The target is a DUF1569 domain-containing protein from Planctomycetota.

Target sequence: MENLFDPGAPERVLARLDRLRPDSGREWGRMDPAQMMAHCALGLEAATGDAVLDRSFLARMLGRFFRGILLGPKPFSRNSPTHPLLVMRTPRDFGREKVRLAAAIRKFQEAGPASAARFEHALIGRMTGAEWGLLQQKHLDHHLRQFGV

Starting minibinder sequence: MEELVEMVAEIKAEVMEMKRRIAAGEEVTVREIEMLIWHYRAGLFLLDYLIEDRGGNDGDPEVREIKRIKRKLKALDGDVDEIRAVLRELRRRQ

Computed backbone of the complex, before any changes:
Amino acid sequence: MENLFDPGAPERVLARLDRLRPDSGREWGRMDPAQMMAHCALGLEAATGDAVLDRSFLARMLGRFFRGILLGPKPFSRNSPTHPLLVMRTPRDFGREKVRLAAAIRKFQEAGPASAARFEHALIGRMTGAEWGLLQQKHLDHHLRQFGV
Amino acid sequence: MEELVEMVAEIKAEVMEMKRRIAAGEEVTVREIEMLIWHYRAGLFLLDYLIEDRGGNDGDPEVREIKRIKRKLKALDGDVDEIRAVLRELRRRQ
Repeated sequence: MENLFDPGAPERVLARLDRLRPDSGREWGRMDPAQMMAHCALGLEAATGDAVLDRSFLARMLGRFFRGILLGPKPFSRNSPTHPLLVMRTPRDFGREKVRLAAAIRKFQEAGPASAARFEHALIGRMTGAEWGLLQQKHLDHHLRQFGV
Repeated sequence: MEELVEMVAEIKAEVMEMKRRIAAGEEVTVREIEMLIWHYRAGLFLLDYLIEDRGGNDGDPEVREIKRIKRKLKALDGDVDEIRAVLRELRRRQ
């Protein structure tokens, strides 16, 4: 699995994003393409300090177990329940969310691993910059594959 | 293994407290219920993941124990369904 901090990795992700259409069919889940992009953007924005996501005590307990799952070599499961703060229930504009996600990807890459390490993941908590880069690459890959790109 | 038992006990305690508050007529929020349901579903997902990661083999004592823990969590299905009905009602008012 690539790391989003690796040279060329964000450009390859952005190229995949450019193939996404508003009517792209989903392989799993309930989100449409615009909601998927909003979901991914919010996760990246937490890694650059542009969003803050609350963590309950049970989220912290669950996070210790999920750390190995999310940072491990296996792809994410299609059946993973989405944290309520990351659930996208409302209609979203495809064009605006695409611009938002592309900007979030670029900002994350430009801020770099040392900057990302300053922030906590909503479920896992603190991670190294390398771990952040791996997690965001895996997460983007998961959702791009969700829509055949 | 003790951590998984503790996790399920905490989810059960949250579910039982929510039921108590609802039965007592205490005000509950959409966000509180959404988080409760997510804890329940995430717990089930984790237990399923751990079973699959170990091959799902009932001959493995750890797999049998994780499945036992999962049955305890799944026993909350009825309580969680009751709480979902409250969530649907609260969302209709919004």

Every structure and binding outcome described here comes from computational prediction, not from measurement.

M1N is predicted to boost binding, and this variant becomes the baseline, the design against which later variants are compared. Neither methionine nor asparagine at the binder's N-terminus makes a lasting contact with the target, so the contacts do not explain the gain.

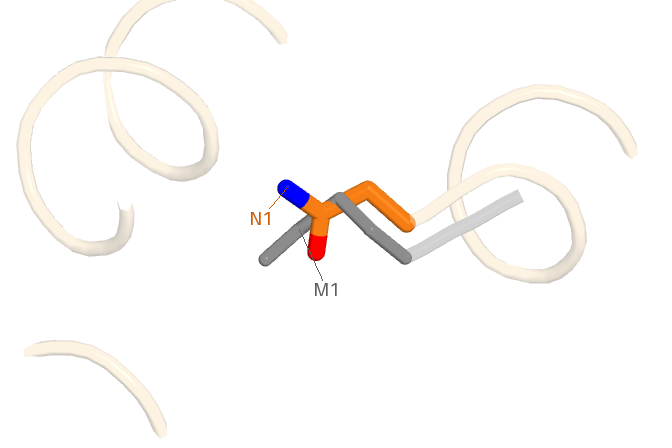
M1N, with no target residue close enough to draw; close-ups show old side chains in gray, new ones in orange and target residues in blue. Throughout, dashed lines are the polar contacts of just the one model drawn; a bond that most other predictions lack is treated as absent in the text.

I11K+E34K+L46F+Y49F is predicted to be very harmful and is dropped. The variant cannot be placed reliably on the target. In the baseline, binder Ile11 touches target Leu58, Glu34 pairs with target Arg89, Leu46 meets target Phe65 and Phe66, and Tyr49 meets target Ile69. The lysines may put charge against a hydrophobic residue and turn attraction into repulsion, but no replacement can be singled out.

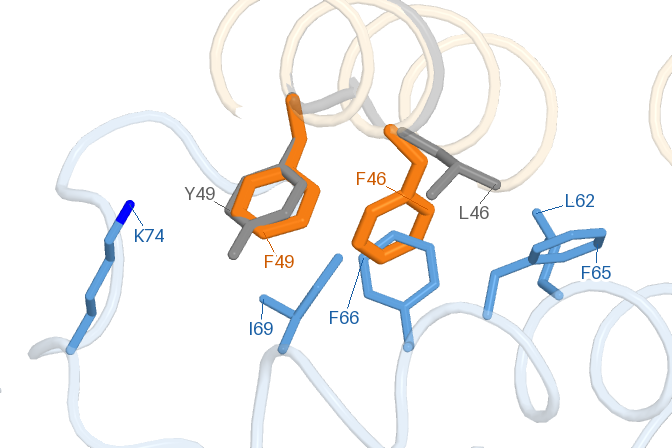
L46F and Y49F, laid onto the baseline pose, near target Phe65, Phe66 and Ile69.

N1M+W38Y+D48N+E62L is predicted to be harmless, and the baseline stays. Binder positions 1, 48 and 62 have no stable target contact before or after. At position 38, tyrosine keeps the tryptophan's contacts with target Pro81, His83 and Pro84, adds Thr82, and gives up Ala59 and Leu123.

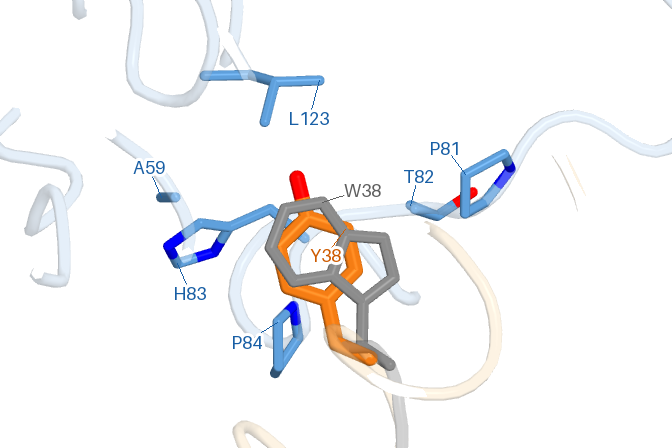
W38Y beside target Ala59, Pro81 to Pro84 and Leu123.

E14R is predicted to diminish binding sharply and is not kept. Binder Glu14 lies against target Leu58, whereas arginine meets Phe57. Binder Glu6 and Ile11 lose their contacts with target Met61 and Leu58, and the salt bridge to target Arg89 disappears, although binder Glu3 gains one to Arg64. A long, positive side chain may unsettle the first helix on this hydrophobic patch.

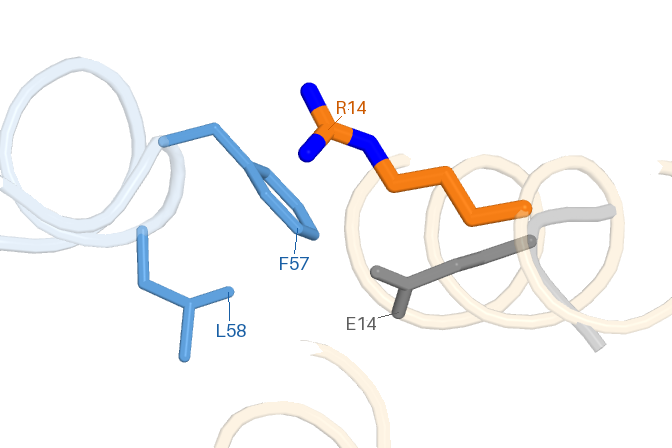
E14R beside target Phe57 and Leu58.

On its own, W38Y is predicted to leave binding essentially unchanged, so the baseline stands. The binder's tyrosine again trades target Ala59 and Leu123 for Thr82 while staying on Pro81, His83 and Pro84. In this setting, a smaller aromatic ring appears sufficient to cover that loop.

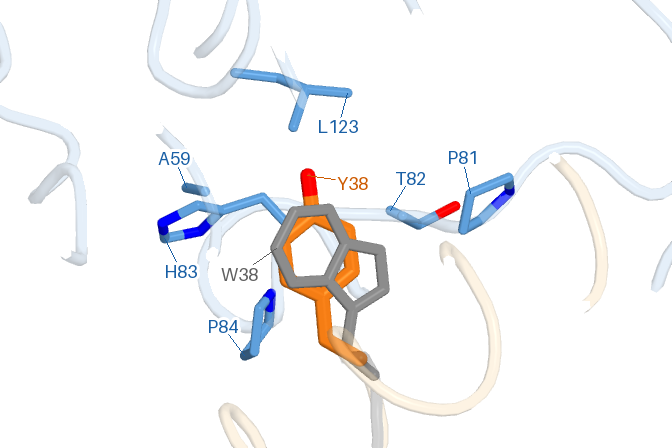
W38Y alone, with target Ala59, Pro81 to Pro84 and Leu123.

A42M is predicted to be helpful and enters the baseline. Binder Ala42 touches target Leu62 and Phe66, and methionine keeps both while reaching Pro81. Its longer, flexible, nonpolar side chain probably fills space between the target's helical segment and the loop that follows. Binder Met7 also gains target Phe65, while Glu10 loses target Leu58.

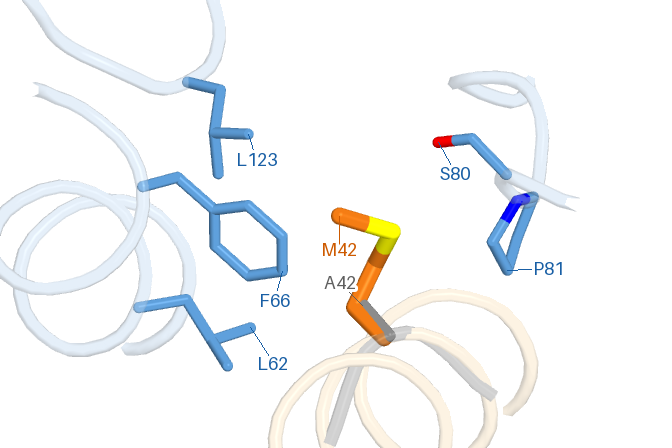
A42M among target Leu62, Phe66 and Pro81.

For E14F, the prediction is strongly diminished binding, and the baseline is retained. Like the glutamate, the binder's phenylalanine touches only target Leu58. Meanwhile binder Met7, Ile11 and Trp38 lose target Phe65, Leu58 and Ala59, respectively. With its present neighbors, the ring seems to disturb existing packing without adding any.

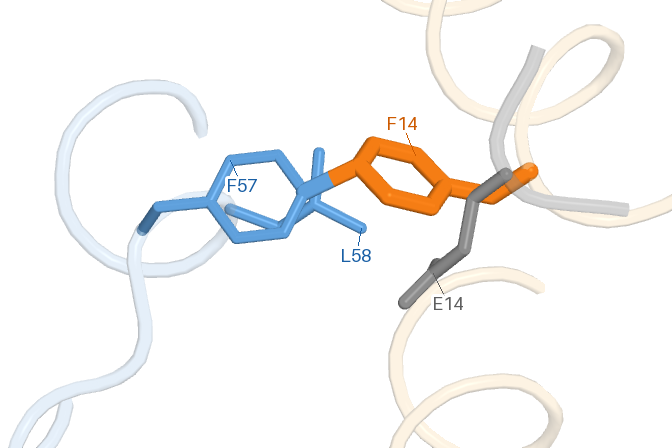
E14F next to target Phe57 and Leu58.

W38F is predicted to be very harmful and is set aside. In the current baseline, binder Trp38 donates a hydrogen bond to the backbone of target Pro81. Phenylalanine stays on target Pro81 to Pro84 but cannot make that bond, and it loses Ala59 and Leu123. These losses may contribute, although tyrosine gave up the same two residues harmlessly in the earlier baseline.

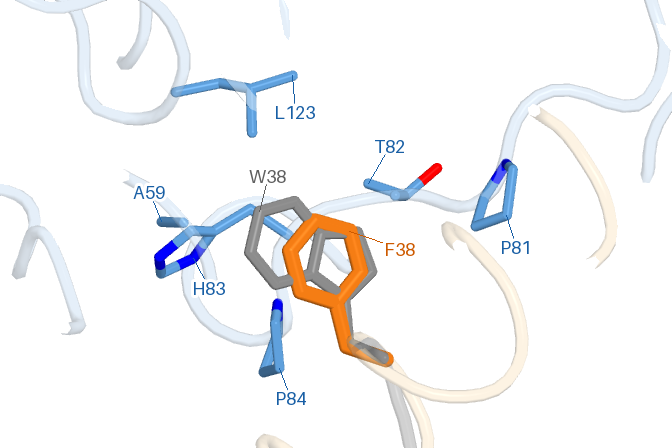
W38F with target Ala59, Pro81 to Pro84 and Leu123.

E10L+E14F+M35E+W38F is predicted to boost binding and becomes the baseline, even though two of its replacements were very harmful individually. Binder position 10 moves from target Phe57 and Met61 to Leu62 and Phe65, and Phe14 now spans target Phe57, Leu58, Met61 and Leu62. Binder position 35 leaves target His83 and Pro84 to form a hydrogen bond with Ser56. Binder Phe38 covers target Pro81 to Pro84 and reaches Leu123, while Glu6 gains a salt bridge to target Arg64.

The first helix appears to settle differently, perhaps because Leu10 vacates the surface that Phe14 takes over. The gain belongs to the combination, and shows how much a replacement can depend on its neighbors.

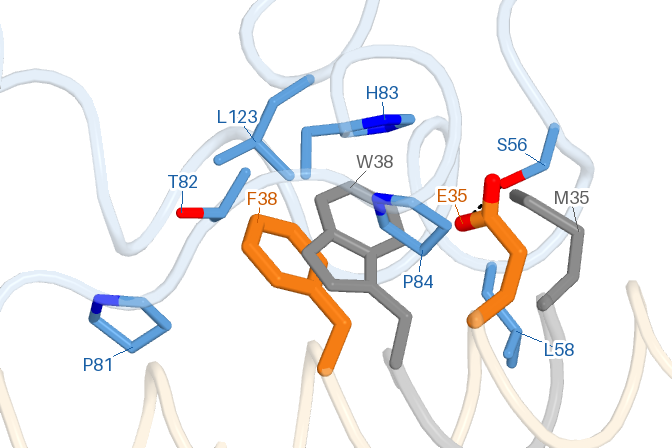
W38F and M35E with target Ser56, Leu58, Pro81 to Pro84 and Leu123.

A large loss of binding is predicted for E6D+E32L+F38N+L46S, which is discarded. The shorter binder Asp6 no longer pairs with target Arg64. Binder Asn38 retains only target Pro84, and Ser46 merely grazes target Phe66 and Ile69. Binder Leu32 makes firmer contact with target Leu58 than the glutamate did. Small polar residues probably leave hydrophobic surface uncovered, but the share of each replacement is unknown.

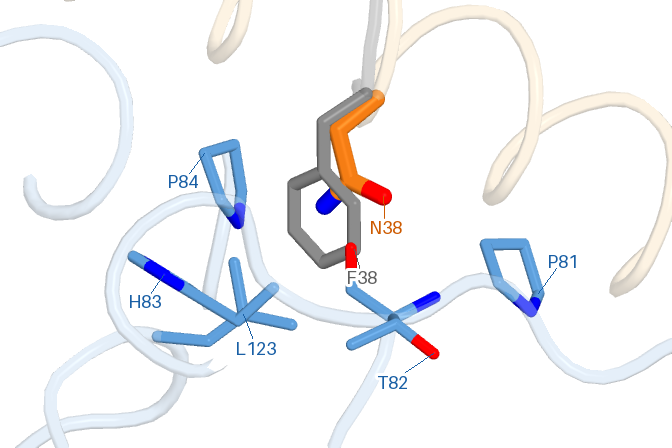
F38N facing target Pro81 to Pro84 and Leu123.

E34Q is predicted to be harmless and is not adopted. The binder's neutral glutamine still rests on target Pro84 but loses the salt bridge to Arg89. That ion pair seems to add little, as is common where water competes for both charges.

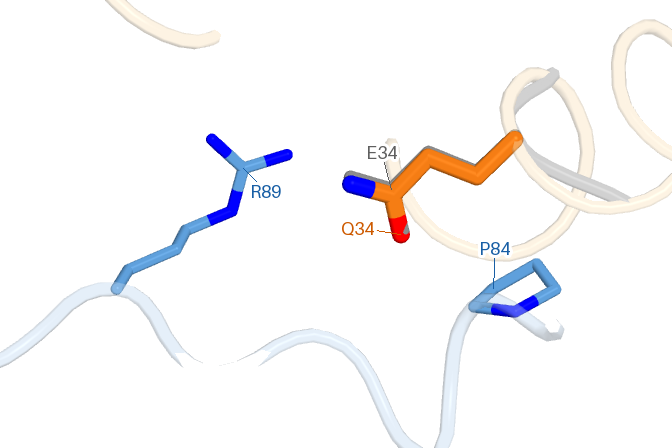
E34Q beside target Pro84 and Arg89.

R91E has no appreciable predicted effect on binding, and the baseline remains. Binder Arg91, in the third helix, sits near the like-charged target Arg89. Glutamate removes this pairing but makes only marginal contact, suggesting that the position is too peripheral to matter.

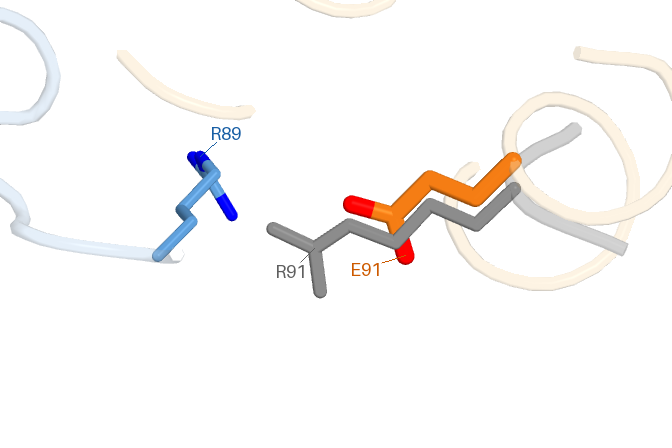
R91E near target Arg89.

M42D is predicted to diminish binding greatly and is rejected. The binder's aspartate still touches target Phe66 and Pro81, but enclosing a carboxylate among nonpolar residues probably costs it favorable interactions with water. Packing also recedes nearby, between binder Glu35, Leu36 and His39 and target Ser56, Leu58 and Ala59, respectively.

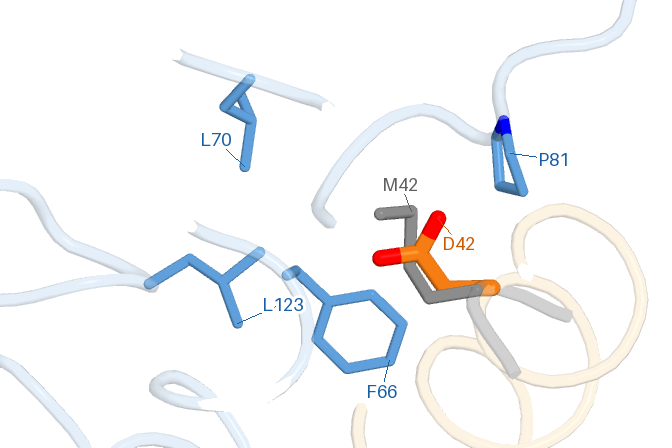
M42D among target Phe66, Leu70, Pro81 and Leu123.

E34D is predicted to be harmless, leaving the baseline as it is. Although shorter, the binder's aspartate preserves both the contact with target Pro84 and the salt bridge to Arg89.

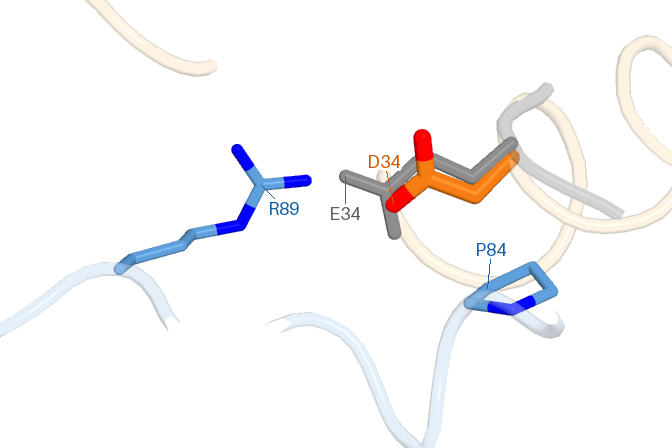
E34D beside target Pro84 and Arg89.

With R31G, predicted binding is about the same, and the replacement is not carried forward. Binder Arg31 lies against target Leu85, and glycine forfeits this contact while binder Glu35 picks up target Leu58. The arginine's contact therefore looks dispensable.

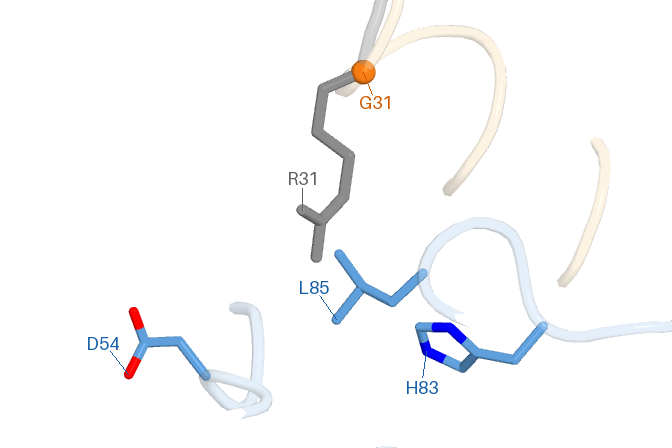
R31G near target Asp54, His83 and Leu85.

F14Y is predicted to be harmless, and the baseline keeps phenylalanine. The binder's tyrosine covers the same target residues, Phe57, Leu58, Met61 and Leu62. The shared ring presumably does the work, with room to spare for a hydroxyl.

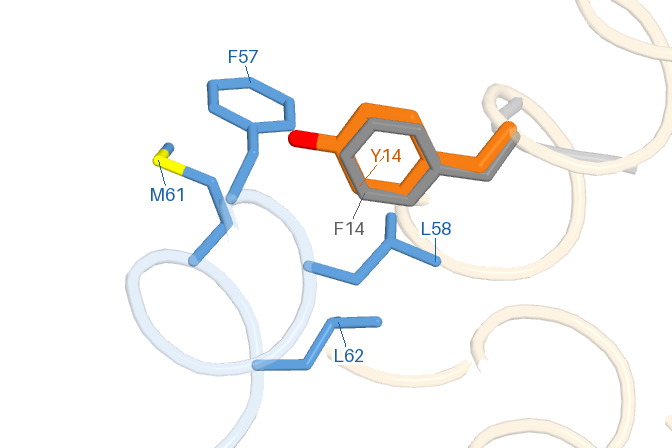
F14Y against target Phe57, Leu58, Met61 and Leu62.

F45L is predicted neither to boost nor to diminish binding, so the baseline holds. The binder's leucine keeps target Ile69 and Ser80 but loses Asn79 and Pro81. Binder Leu46 gains target Phe65, and Glu35 no longer packs against target Ser56. An aliphatic side chain appears adequate at position 45.

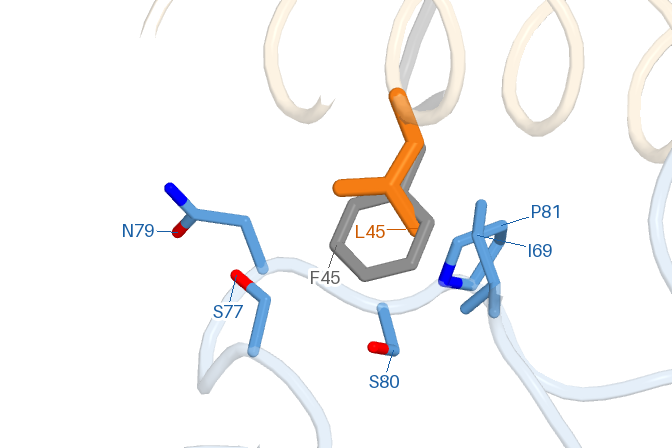
F45L with target Ile69, Asn79, Ser80 and Pro81.

L10I+F14W+L46F+R91M is predicted to be harmful and is not retained. Binder Ile10 exchanges target Phe65 for Met61, and Trp14 loses target Met61 and Leu62. Binder Phe46 adds target Phe65 and Ile69 to its Phe66 contact, while Met91 only brushes target Arg89. The branched isoleucine and bulkier tryptophan may fit the patch less closely, but neither is tested alone.

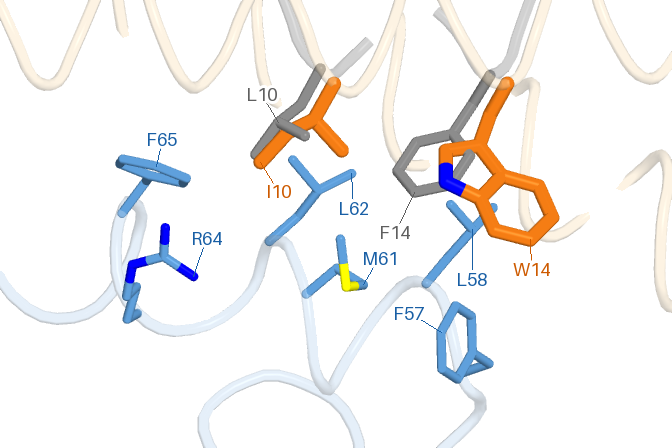
F14W and L10I with target Phe57, Leu58, Met61, Leu62 and Phe65.

The best design overall is the last baseline, M1N+E10L+E14F+M35E+W38F+A42M. It is predicted to bind far better than the starting design, with a confidently modelled interface.

Final sequence: NEELVEMVALIKAFVMEMKRRIAAGEEVTVREIEELIFHYRMGLFLLDYLIEDRGGNDGDPEVREIKRIKRKLKALDGDVDEIRAVLRELRRRQ

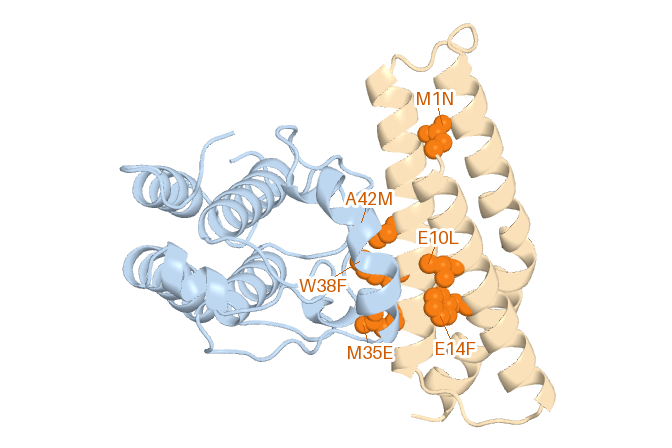
The final complex, with the target in pale blue, the binder in pale orange and side chains that differ from the start as orange spheres.

For this target, the predictions favor nonpolar coverage of the helical surface from Phe57 to Ile69 and of the loop from Pro81 to Pro84. On the binder's first helix, they favor leucine at position 10 with phenylalanine or tyrosine at 14, supported by Met7 and Ile11. On the second, they favor methionine at 42, an aromatic ring at 38, and phenylalanine or leucine at 45, with Leu46 resting on target Phe66. The phenylalanines at 14 and 38 are favored only as part of the set that includes Leu10 and Glu35.

Polar contacts border this core, including binder Glu6 with target Arg64 and binder Glu35 with target Ser56, though their separate value is untested. Binder positions 31, 34 and 91 tolerate the single replacements tried. The predictions argue against aspartate at binder position 42, arginine at 14, and introducing either phenylalanine alone. Less certainly, because the evidence comes from combined replacements, they also disfavor small polar residues at 38 and 46, lysines at 11 and 34, and larger rings at 14 and 46.